# Reshaping an antibody Fv against an HPr family protein

The target is an HPr family phosphocarrier protein from Lachnospiraceae.

Target sequence: MVSQKISKTREDGIGEVIPQIVQTACAFKSVITFEVNDKHVNAKSIMGVMALASQNAPQLQVTADGEDEAEAVHAIVELIS

Starting Fv, with heavy (HC) and light (LC) chains each numbered sequentially: VH: QVQLVESGGGVVQPGRSLRLSCAASGFTLELSVWHWIRQSPGKGLEWVAIIVDYGNFQYYADSVKGRFTISRDNSKNTLYLQMNSLRAEDTAVYYCAKEYLTEDSGDEIKVVWGQGTTVTVSS VL: DIQMTQSPSTLSTSVGDRVTITCRASQSLDDDLAWYQQKPGKAPKLLIYKASNLQSGVPSRFSGSGSGTEFTLTISSLQPDDFATYYCQQYQLPGTFGQGTKLEIK

Structure prediction before any mutation:
Amino acid sequence: MVSQKISKTREDGIGEVIPQIVQTACAFKSVITFEVNDKHVNAKSIMGVMALASQNAPQLQVTADGEDEAEAVHAIVELIS
Amino acid sequence: QVQLVESGGGVVQPGRSLRLSCAASGFTLELSVWHWIRQSPGKGLEWVAIIVDYGNFQYYADSVKGRFTISRDNSKNTLYLQMNSLRAEDTAVYYCAKEYLTEDSGDEIKVVWGQGTTVTVSS
Amino acid sequence: DIQMTQSPSTLSTSVGDRVTITCRASQSLDDDLAWYQQKPGKAPKLLIYKASNLQSGVPSRFSGSGSGTEFTLTISSLQPDDFATYYCQQYQLPGTFGQGTKLEIK
């Protein structure tokens, strides 16, 4: 299990990249979760990622658990930082 | 006052094609997820396809992959489902649905469904 | 694809009863689960999203619970308007529905 906090998300918010977030997450076998304000969201859930984007949180945590967890976290962080 | 209206259903023979349309009104163009979902007496509700970005990100149920194509025309605020090589098991009421967030509801996810359009595939 | 199994398939019950419907997933959903109500001739209506969050305008007698692979919809005191078919839906990609639970008057 690998986790990484993102202190500053994209300046234009993550709303512009919601499809890319879900598509990227679905390419990995790991379970990928975002955490914001004690709420957790499956990165493979379009409805969940939409709800996450609406919070306009300045920071969030990404966690991946599985055989490709390190690659999964890296890919997601690159997309939303 | 978000409304979705499906059209294009009908009775067709196996192997033929139909194109379904879903016209949306009462929306501004914004981030949303569009679905086609079908319902048959034998299988209940079955997810068919989704499109999220303006034609760039699509997913299909295995039962329709390679035969059905989801697309949208943002200028007309209309969702489409092109159904080729239709089979008897494709017989169903087809619904379109839109998932989105409202400014006034905070983080509440809204889902609006159309009334459905009936597709019957029989010889 | 994630398979969703609902139980029971049909439930005969009376007004005022407490009703519980369960939904099991073939793999963990975390809380990416919705509950829908459908009446004959109508499109499904969203009741609960994210396992436990009540949609605006849904009566408080409806509640959802669970996470991971097992989820429950509860109606605390059944009303005449609640006789319908209920579906769970997981909404990870690709989304899938349970087979439904028909709630009938006894």
């Amino acid at each position: 299990m690998v986790s990484q906090k993102i202190s500053k998300t994209r300046e234009d918010g993550i709303g512009e990249v919601i499809p890319q977030i879900v598509q990227t997450a679905c390419a990995f076998k790991s379970v990928i979760t975002f955490e914001v304000n004690d709420k957790h969201v499956n990165a493979k859930s379009i409805m969940g990622v939409m709800a996450l984007a609406s919070q306009n949180a300045p920071q969030l945590q990404v966690t991946a658990d599985g055989e490709d967890e390190a690659e999964a976290v890296h890919a997601i962080v690159e997309l939303i930082s | 006052q978000v409304q979705l209206v499906e059209s294009g259903g009908g009775v067709v023979q196996p192997g033929r094609s139909l194109r379904l349309s879903c016209a949306a009104s009462g929306f501004t163009l914004e981030l949303s997820v569009w679905h086609w979902i079908r319902q048959s007496p034998g299988k209940g509700l079955e997810w068919v396809a989704i499109i999220v970005d303006y034609g760039n990100f699509q997913y299909y149920a295995d039962s329709v992959k390679g035969r059905f194509t989801i697309s949208r025309d943002n200028s007309k605020n209309t969702l489409y489902l092109q159904m080729n090589s239709l089979r008897a098991e494709d017989t169903a009421v087809y619904y379109c649905a839109k998932e989105y967030l409202t400014e006034d509801s905070g983080d509440e996810i809204k889902v609006v469904w159309g009334q459905g359009t009936t597709v019957t595939v029989s010889s | 694809d994630i398979q969703m199994t609902q139980s029971p398939s049909t439930l005969s019950t009376s007004v005022g009863d407490r009703v519980t419907i369960t939904c099991r997933a073939s793999q963990s959903l975390d809380d990416d689960l919705a509950w829908y109500q459908q009446k004959p001739g109508k499109a499904p209506k969203l009741l609960i999203y994210k396992a436990s969050n009540l949609q605006s305008g849904v009566p408080s007698r409806f509640s959802g619970s669970g996470s991971g692979t097992e989820f429950t919809l509860t109606i605390s005191s059944l009303q005449p308007d609640d006789f319908a078919t209920y579906y769970c839906q997981q909404y990870q990609l690709p989304g899938t529905f349970g087979q439904g639970t028909k709630l009938e008057i006894k």

All structures and binding effects here are model predictions, so experiments could show something different.

## The HC CDR3 loop

Round 1 tries HC Leu101Met, where the leucine rests on target Met50 and Ala51. The swap is predicted to be tolerated, and the starting design remains the reference. Methionine keeps only the Ala51 contact, but its similar size and hydrophobicity probably suit this helical patch well enough.

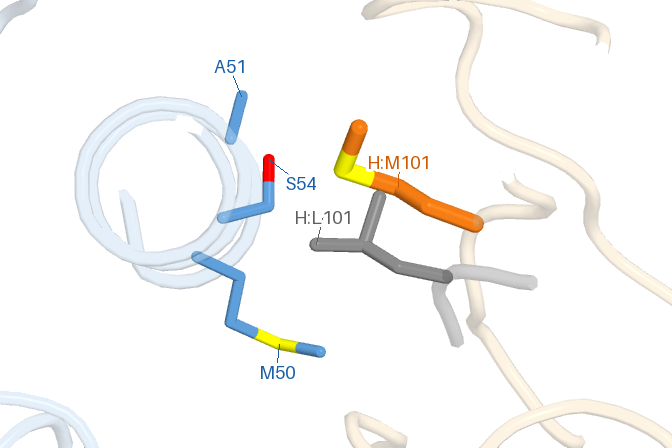
HC Leu101Met beside target Met50, Ala51 and Ser54, with the old side chain in gray, the new one in orange and the target in blue. Only one of the repeated predictions is pictured each time, with dashes for its possible hydrogen bonds; the text follows the consensus of the predictions, so the two can differ.

Round 2 pairs HC Gly106Glu with HC Asp107Ile, replacing two residues that have no consistent target contact. The model sees no real change, so neither is kept. Ile107 reaches target Ala51 and Glu106 grazes target Lys39, contacts that may be too peripheral to matter.

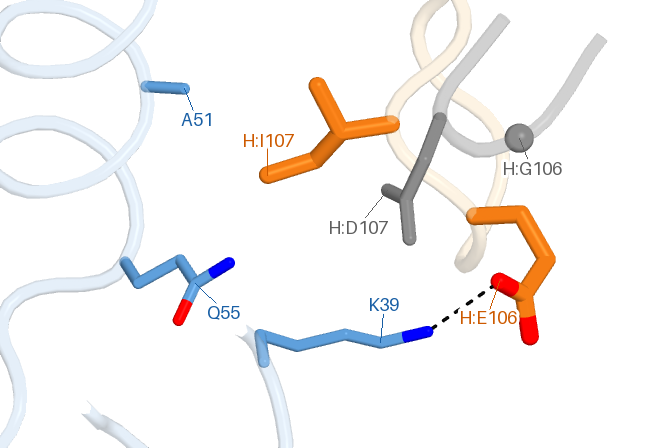
HC Gly106Glu and Asp107Ile near target Lys39, Ala51 and Gln55, with the old binder laid onto the new pose.

Round 3 changes the same glycine alone, with HC Gly106Ala. Predicted binding stays level and the reference stands. The added methyl only brushes target Ala51 and Ser54, probably burying little surface.

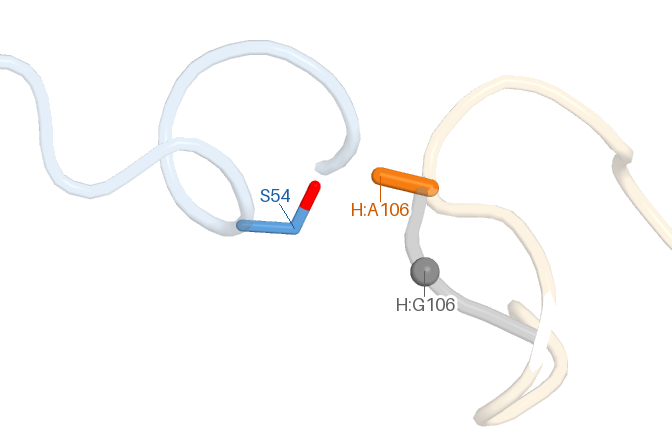
HC Gly106Ala next to target Ser54.

## LC CDR3 and the target loop

In round 4, LC Gln92Glu alters a residue in faint contact with target Asn42 and Lys44. The result is a large predicted gain and a new reference. Glu92 hydrogen-bonds to Asn42 and lies against both residues. Its carboxylate is a good hydrogen-bond acceptor, and the positive charge of Lys44 plausibly helps. Elsewhere, LC Asp30 settles against target Val31 and Asn42, while HC Val52 leaves target Pro19.

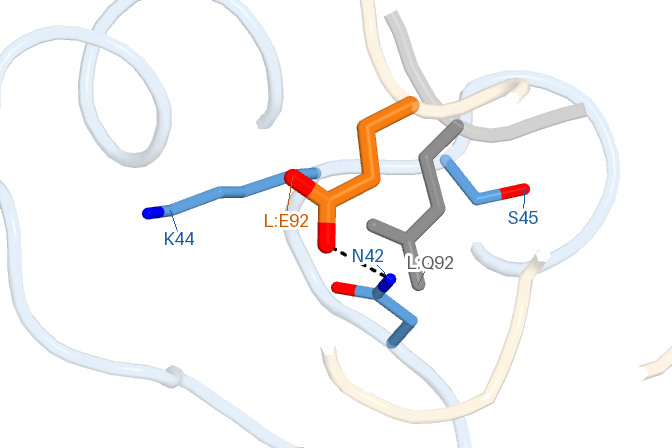
LC Gln92Glu with target Asn42, Lys44 and Ser45.

## Around target Met47

Round 5 combines HC Glu99Ser and HC Tyr100Trp. The glutamate sits against target Met47, which the tyrosine only skims. This version is less likely to bind, by the model, and is dropped. Both new residues make only glancing contact with Met47, and LC Asp30 loses target Val31. Looser packing could be responsible, but the two mutations cannot be separated here.

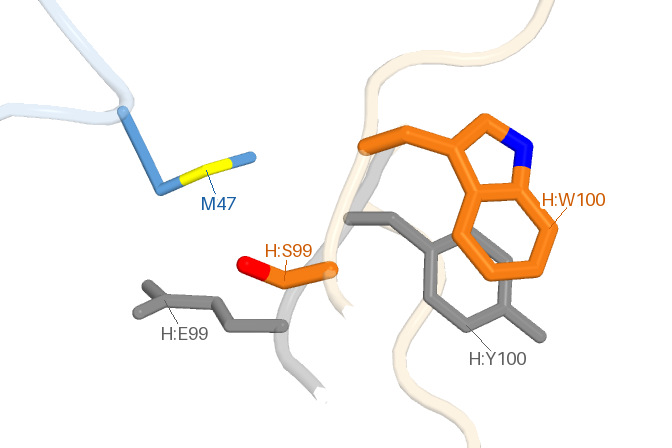
HC Glu99Ser and Tyr100Trp near target Met47.

Round 6 replaces only that glutamate on target Met47, with HC Glu99Thr. It is predicted to be severely damaging, so the reference holds. Threonine gives up Met47 and just grazes target Met50, while LC Asp30 loses target Val31 and Asn42. The branched side chain may fit poorly and shift the whole pose.

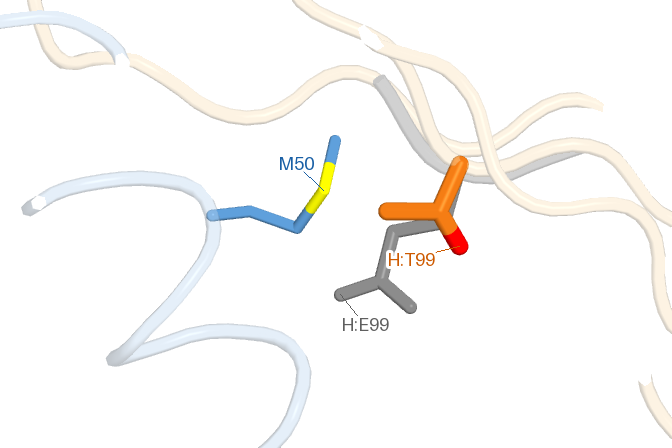
HC Glu99Thr near target Met50, with the old binder laid onto the new pose.

## The two CDR1 loops and their neighbors

Round 7 brings HC Leu31Arg and LC Asp32Ser. The leucine contacts target Met50, and the aspartate hydrogen-bonds to target Asn42 and Ser45. The pair is expected to make a stronger binder and becomes the reference.

Arg31 has only a light hold on Met50, which HC Leu101 now packs against, and Ser32 keeps the Asn42 bond. The LC Leu29 backbone also bonds to Asn42, and LC Tyr91 meets Ser45, though HC Val33 loses target Ile46. A small, neutral serine may let the LC sit closer, but either mutation could account for the gain.

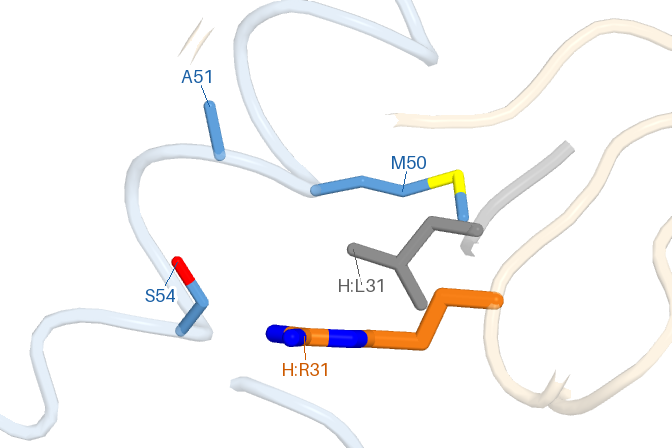
HC Leu31Arg beside target Met50, Ala51 and Ser54.

Round 8 tests HC Tyr54Phe, at a ring touching target Ile18, with LC Asp30Ile, at a residue now hydrogen-bonded to target His40. Together they are predicted to be advantageous, and both are carried forward.

Phe54 spreads across target Ile18, Pro19 and Met50. Ile30 trades the His40 bond for packing on target Val31, Thr33 and Asn42, and LC Tyr91 switches from packing on target Ser45 to a backbone hydrogen bond with it. Both mutations remove polar groups from largely nonpolar patches, a plausible benefit, though their individual shares are unknown.

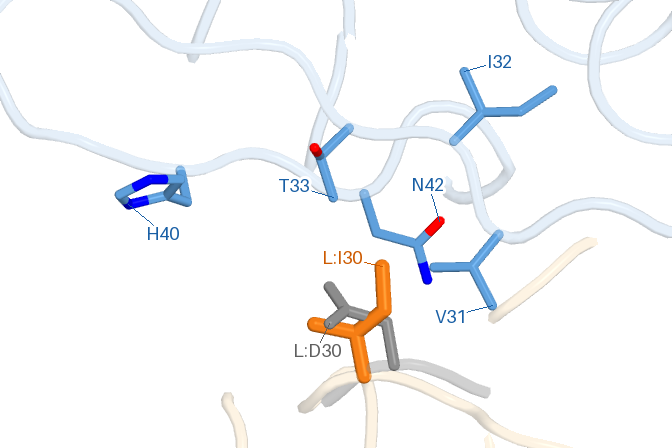
LC Asp30Ile with target Val31, Ile32, Thr33, His40 and Asn42.

Round 9 joins the reversion HC Arg31Leu to LC Leu93Glu. The arginine skims target Gly15, Ile18, Met50 and Ala53, while the leucine touches target Val22 and shares a backbone hydrogen bond with target Lys44. A large predicted loss follows, and both are discarded.

Leu31 returns to Met50. Glu93 keeps the backbone bond but places a charge against target Val22 and Ile46, which is probably costly. The backbone bonds from LC Leu29 and Tyr91 to the target also vanish. The reversion may contribute too.

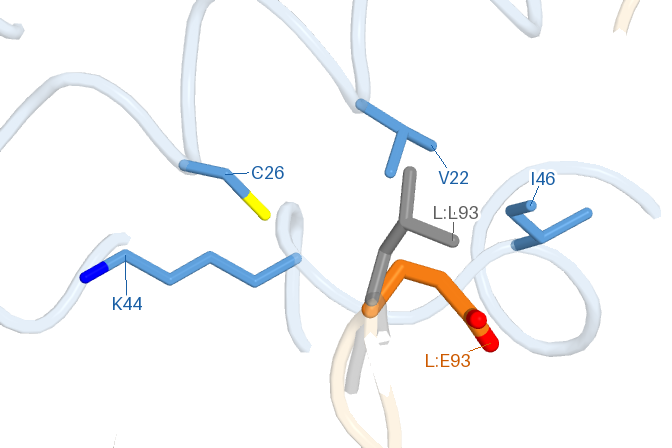
LC Leu93Glu among target Val22, Cys26, Lys44 and Ile46.

## The rim of the interface

Round 10 makes HC Gly106Leu and LC Ile30Val. The glycine now lies lightly against target Ala51 and Ser54, and the isoleucine covers target Val31, Thr33 and Asn42. The design is about as likely to bind, by the model, and is not kept. Leu106 packs on Ser54, while Val30 retains only Thr33. The changes may offset each other, or both may be minor.

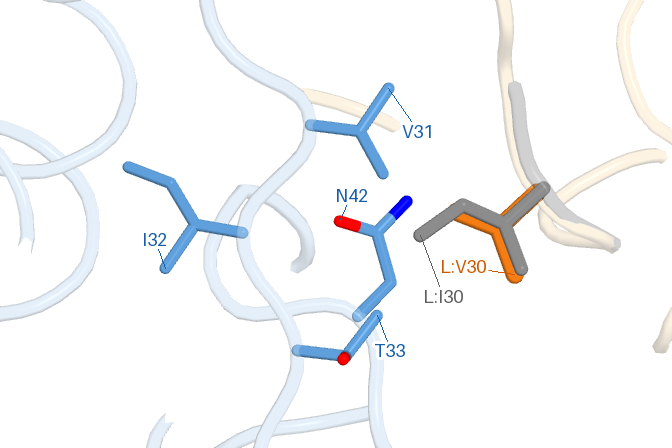
LC Ile30Val near target Val31, Ile32, Thr33 and Asn42.

Round 11 tries HC Ile50Val, at a residue grazing target Ile46, alongside HC Gly106Asn at that same glycine. There is no predicted gain or loss, so the reference stays. Val50 falls out of contact and Asn106 brushes target Lys39, suggesting that little depends on these faint touches.

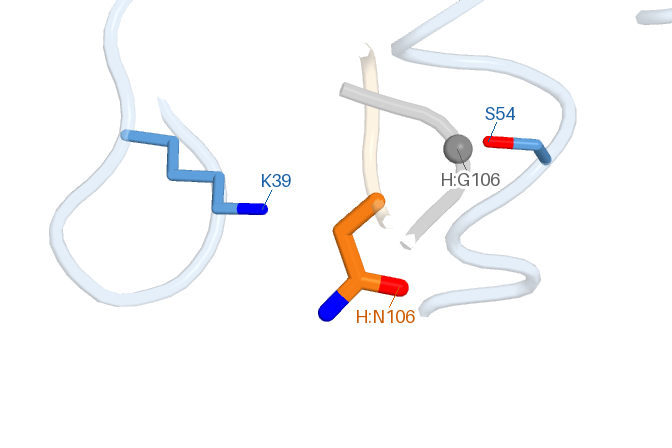
HC Gly106Asn near target Lys39 and Ser54.

Round 12 couples HC Gly106Asp with HC Ile109Leu, whose isoleucine leans on target Met47. The pair is predicted to be tolerated, without displacing the reference. Leu109 preserves the Met47 contact, as a similar hydrophobe might. Asp106 finds no lasting partner, although HC Asp107 gains a hydrogen bond to target Ser54.

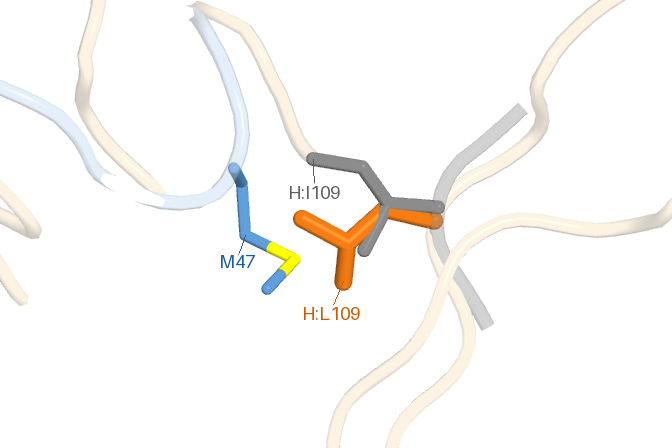
HC Ile109Leu against target Met47.

Round 13 introduces HC Glu30Ser at a position with no regular target contact. Expected binding is unchanged, and the glutamate stays. Serine does not reach the target either, which likely explains the indifference, even though HC Arg31 now packs on target Ile18.

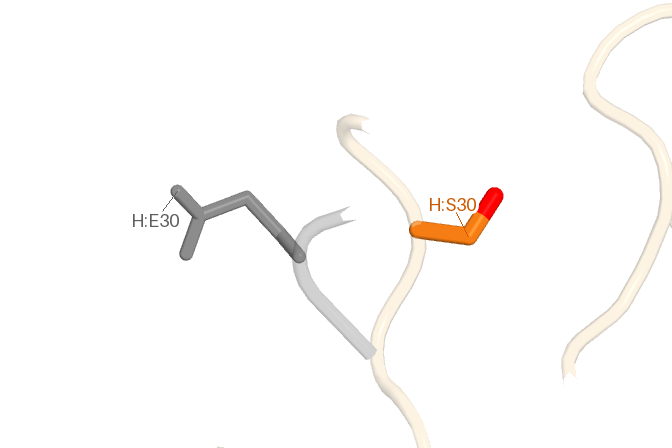
HC Glu30Ser, with no target residue close enough to be drawn.

In round 14, LC Lys50Arg replaces a lysine that hydrogen-bonds to the backbone of target His40. The model rates it neutral, and the lysine is retained. Arginine makes no stable target contact, so that bond appears dispensable.

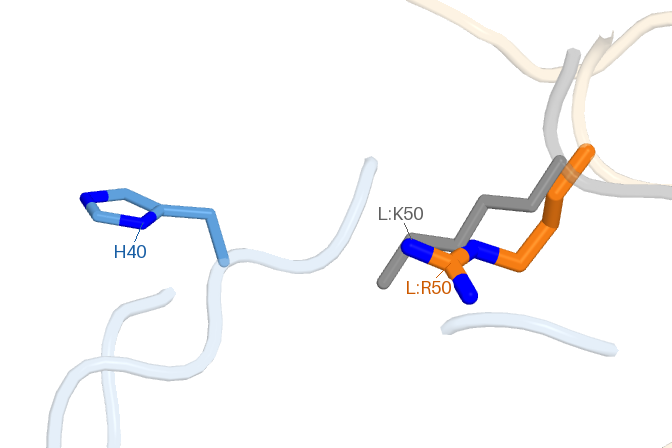
LC Lys50Arg near target His40.

## Target Met47 and Asn42

Round 15 combines HC Glu99Ser, again replacing the glutamate on target Met47, with LC Leu29Val, at a residue whose backbone bonds to target Asn42. This design is expected to be a stronger binder and becomes the reference.

Ser99 now packs on Met47, and Val29 keeps the backbone bond. LC Tyr91 also reaches Met47, and HC Arg31 settles on target Ile18. Serine may remove a charge from beside the methionine without threonine's branching. Yet it was part of a predicted loss in round 5, with another partner and an earlier reference, so its own effect remains uncertain.

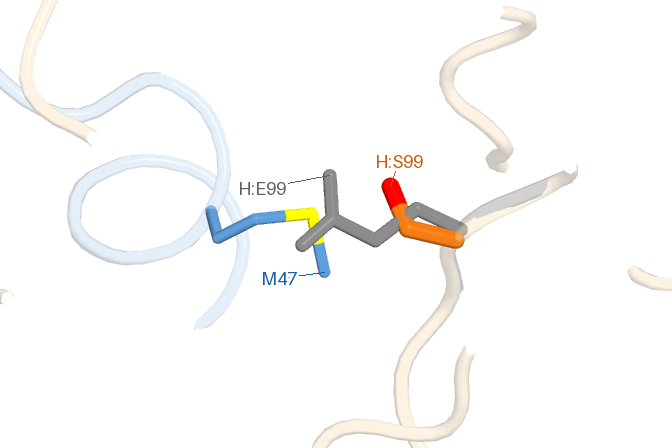
HC Glu99Ser beside target Met47.

## What this target wants from a binder

The round 15 design is the best overall, with a confidently modelled interface and a large predicted gain over the start. It carries HC Leu31Arg, Tyr54Phe and Glu99Ser, plus LC Leu29Val, Asp30Ile, Asp32Ser and Gln92Glu.

Final sequence: VH: QVQLVESGGGVVQPGRSLRLSCAASGFTLERSVWHWIRQSPGKGLEWVAIIVDFGNFQYYADSVKGRFTISRDNSKNTLYLQMNSLRAEDTAVYYCAKSYLTEDSGDEIKVVWGQGTTVTVSS VL: DIQMTQSPSTLSTSVGDRVTITCRASQSVIDSLAWYQQKPGKAPKLLIYKASNLQSGVPSRFSGSGSGTEFTLTISSLQPDDFATYYCQQYELPGTFGQGTKLEIK

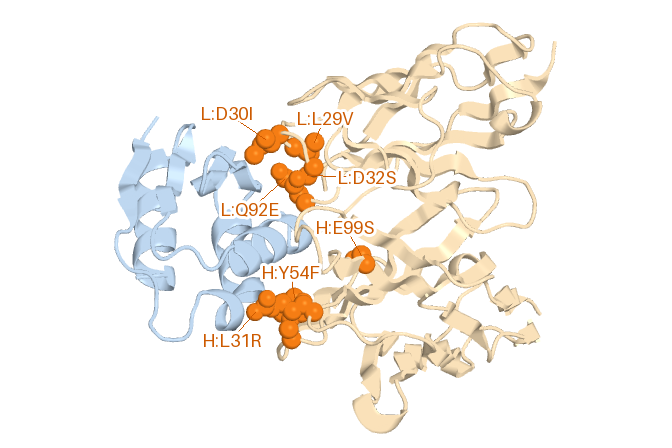
The final complex, with the target in pale blue, the binder in pale orange and side chains that differ from the start as orange spheres.

The predictions favor nonpolar cover for the target's helices. HC Phe54 and Phe57 lie over target Pro19 and its neighbors, HC Leu101 and Ile109 meet target Met47, and LC Leu93 covers target Val22 and Ile46. HC Ser99 and Arg31 fit alongside, though each was adopted with a partner mutation.

Around target Asn42 and Lys44, the model prefers polar partners. LC Glu92 gives the clearest single predicted gain, supported by a small hydrogen-bonding residue at LC 32 and backbone bonds from LC 29, 91 and 93. Next door, target Val31 and Thr33 appear to suit a branched hydrophobe at LC 30.

The predictions argue against threonine at HC 99 and, less directly, against tryptophan at HC 100 or a negative charge at LC 93. Changes at HC 30, HC 106 and LC 50 offer little predicted benefit.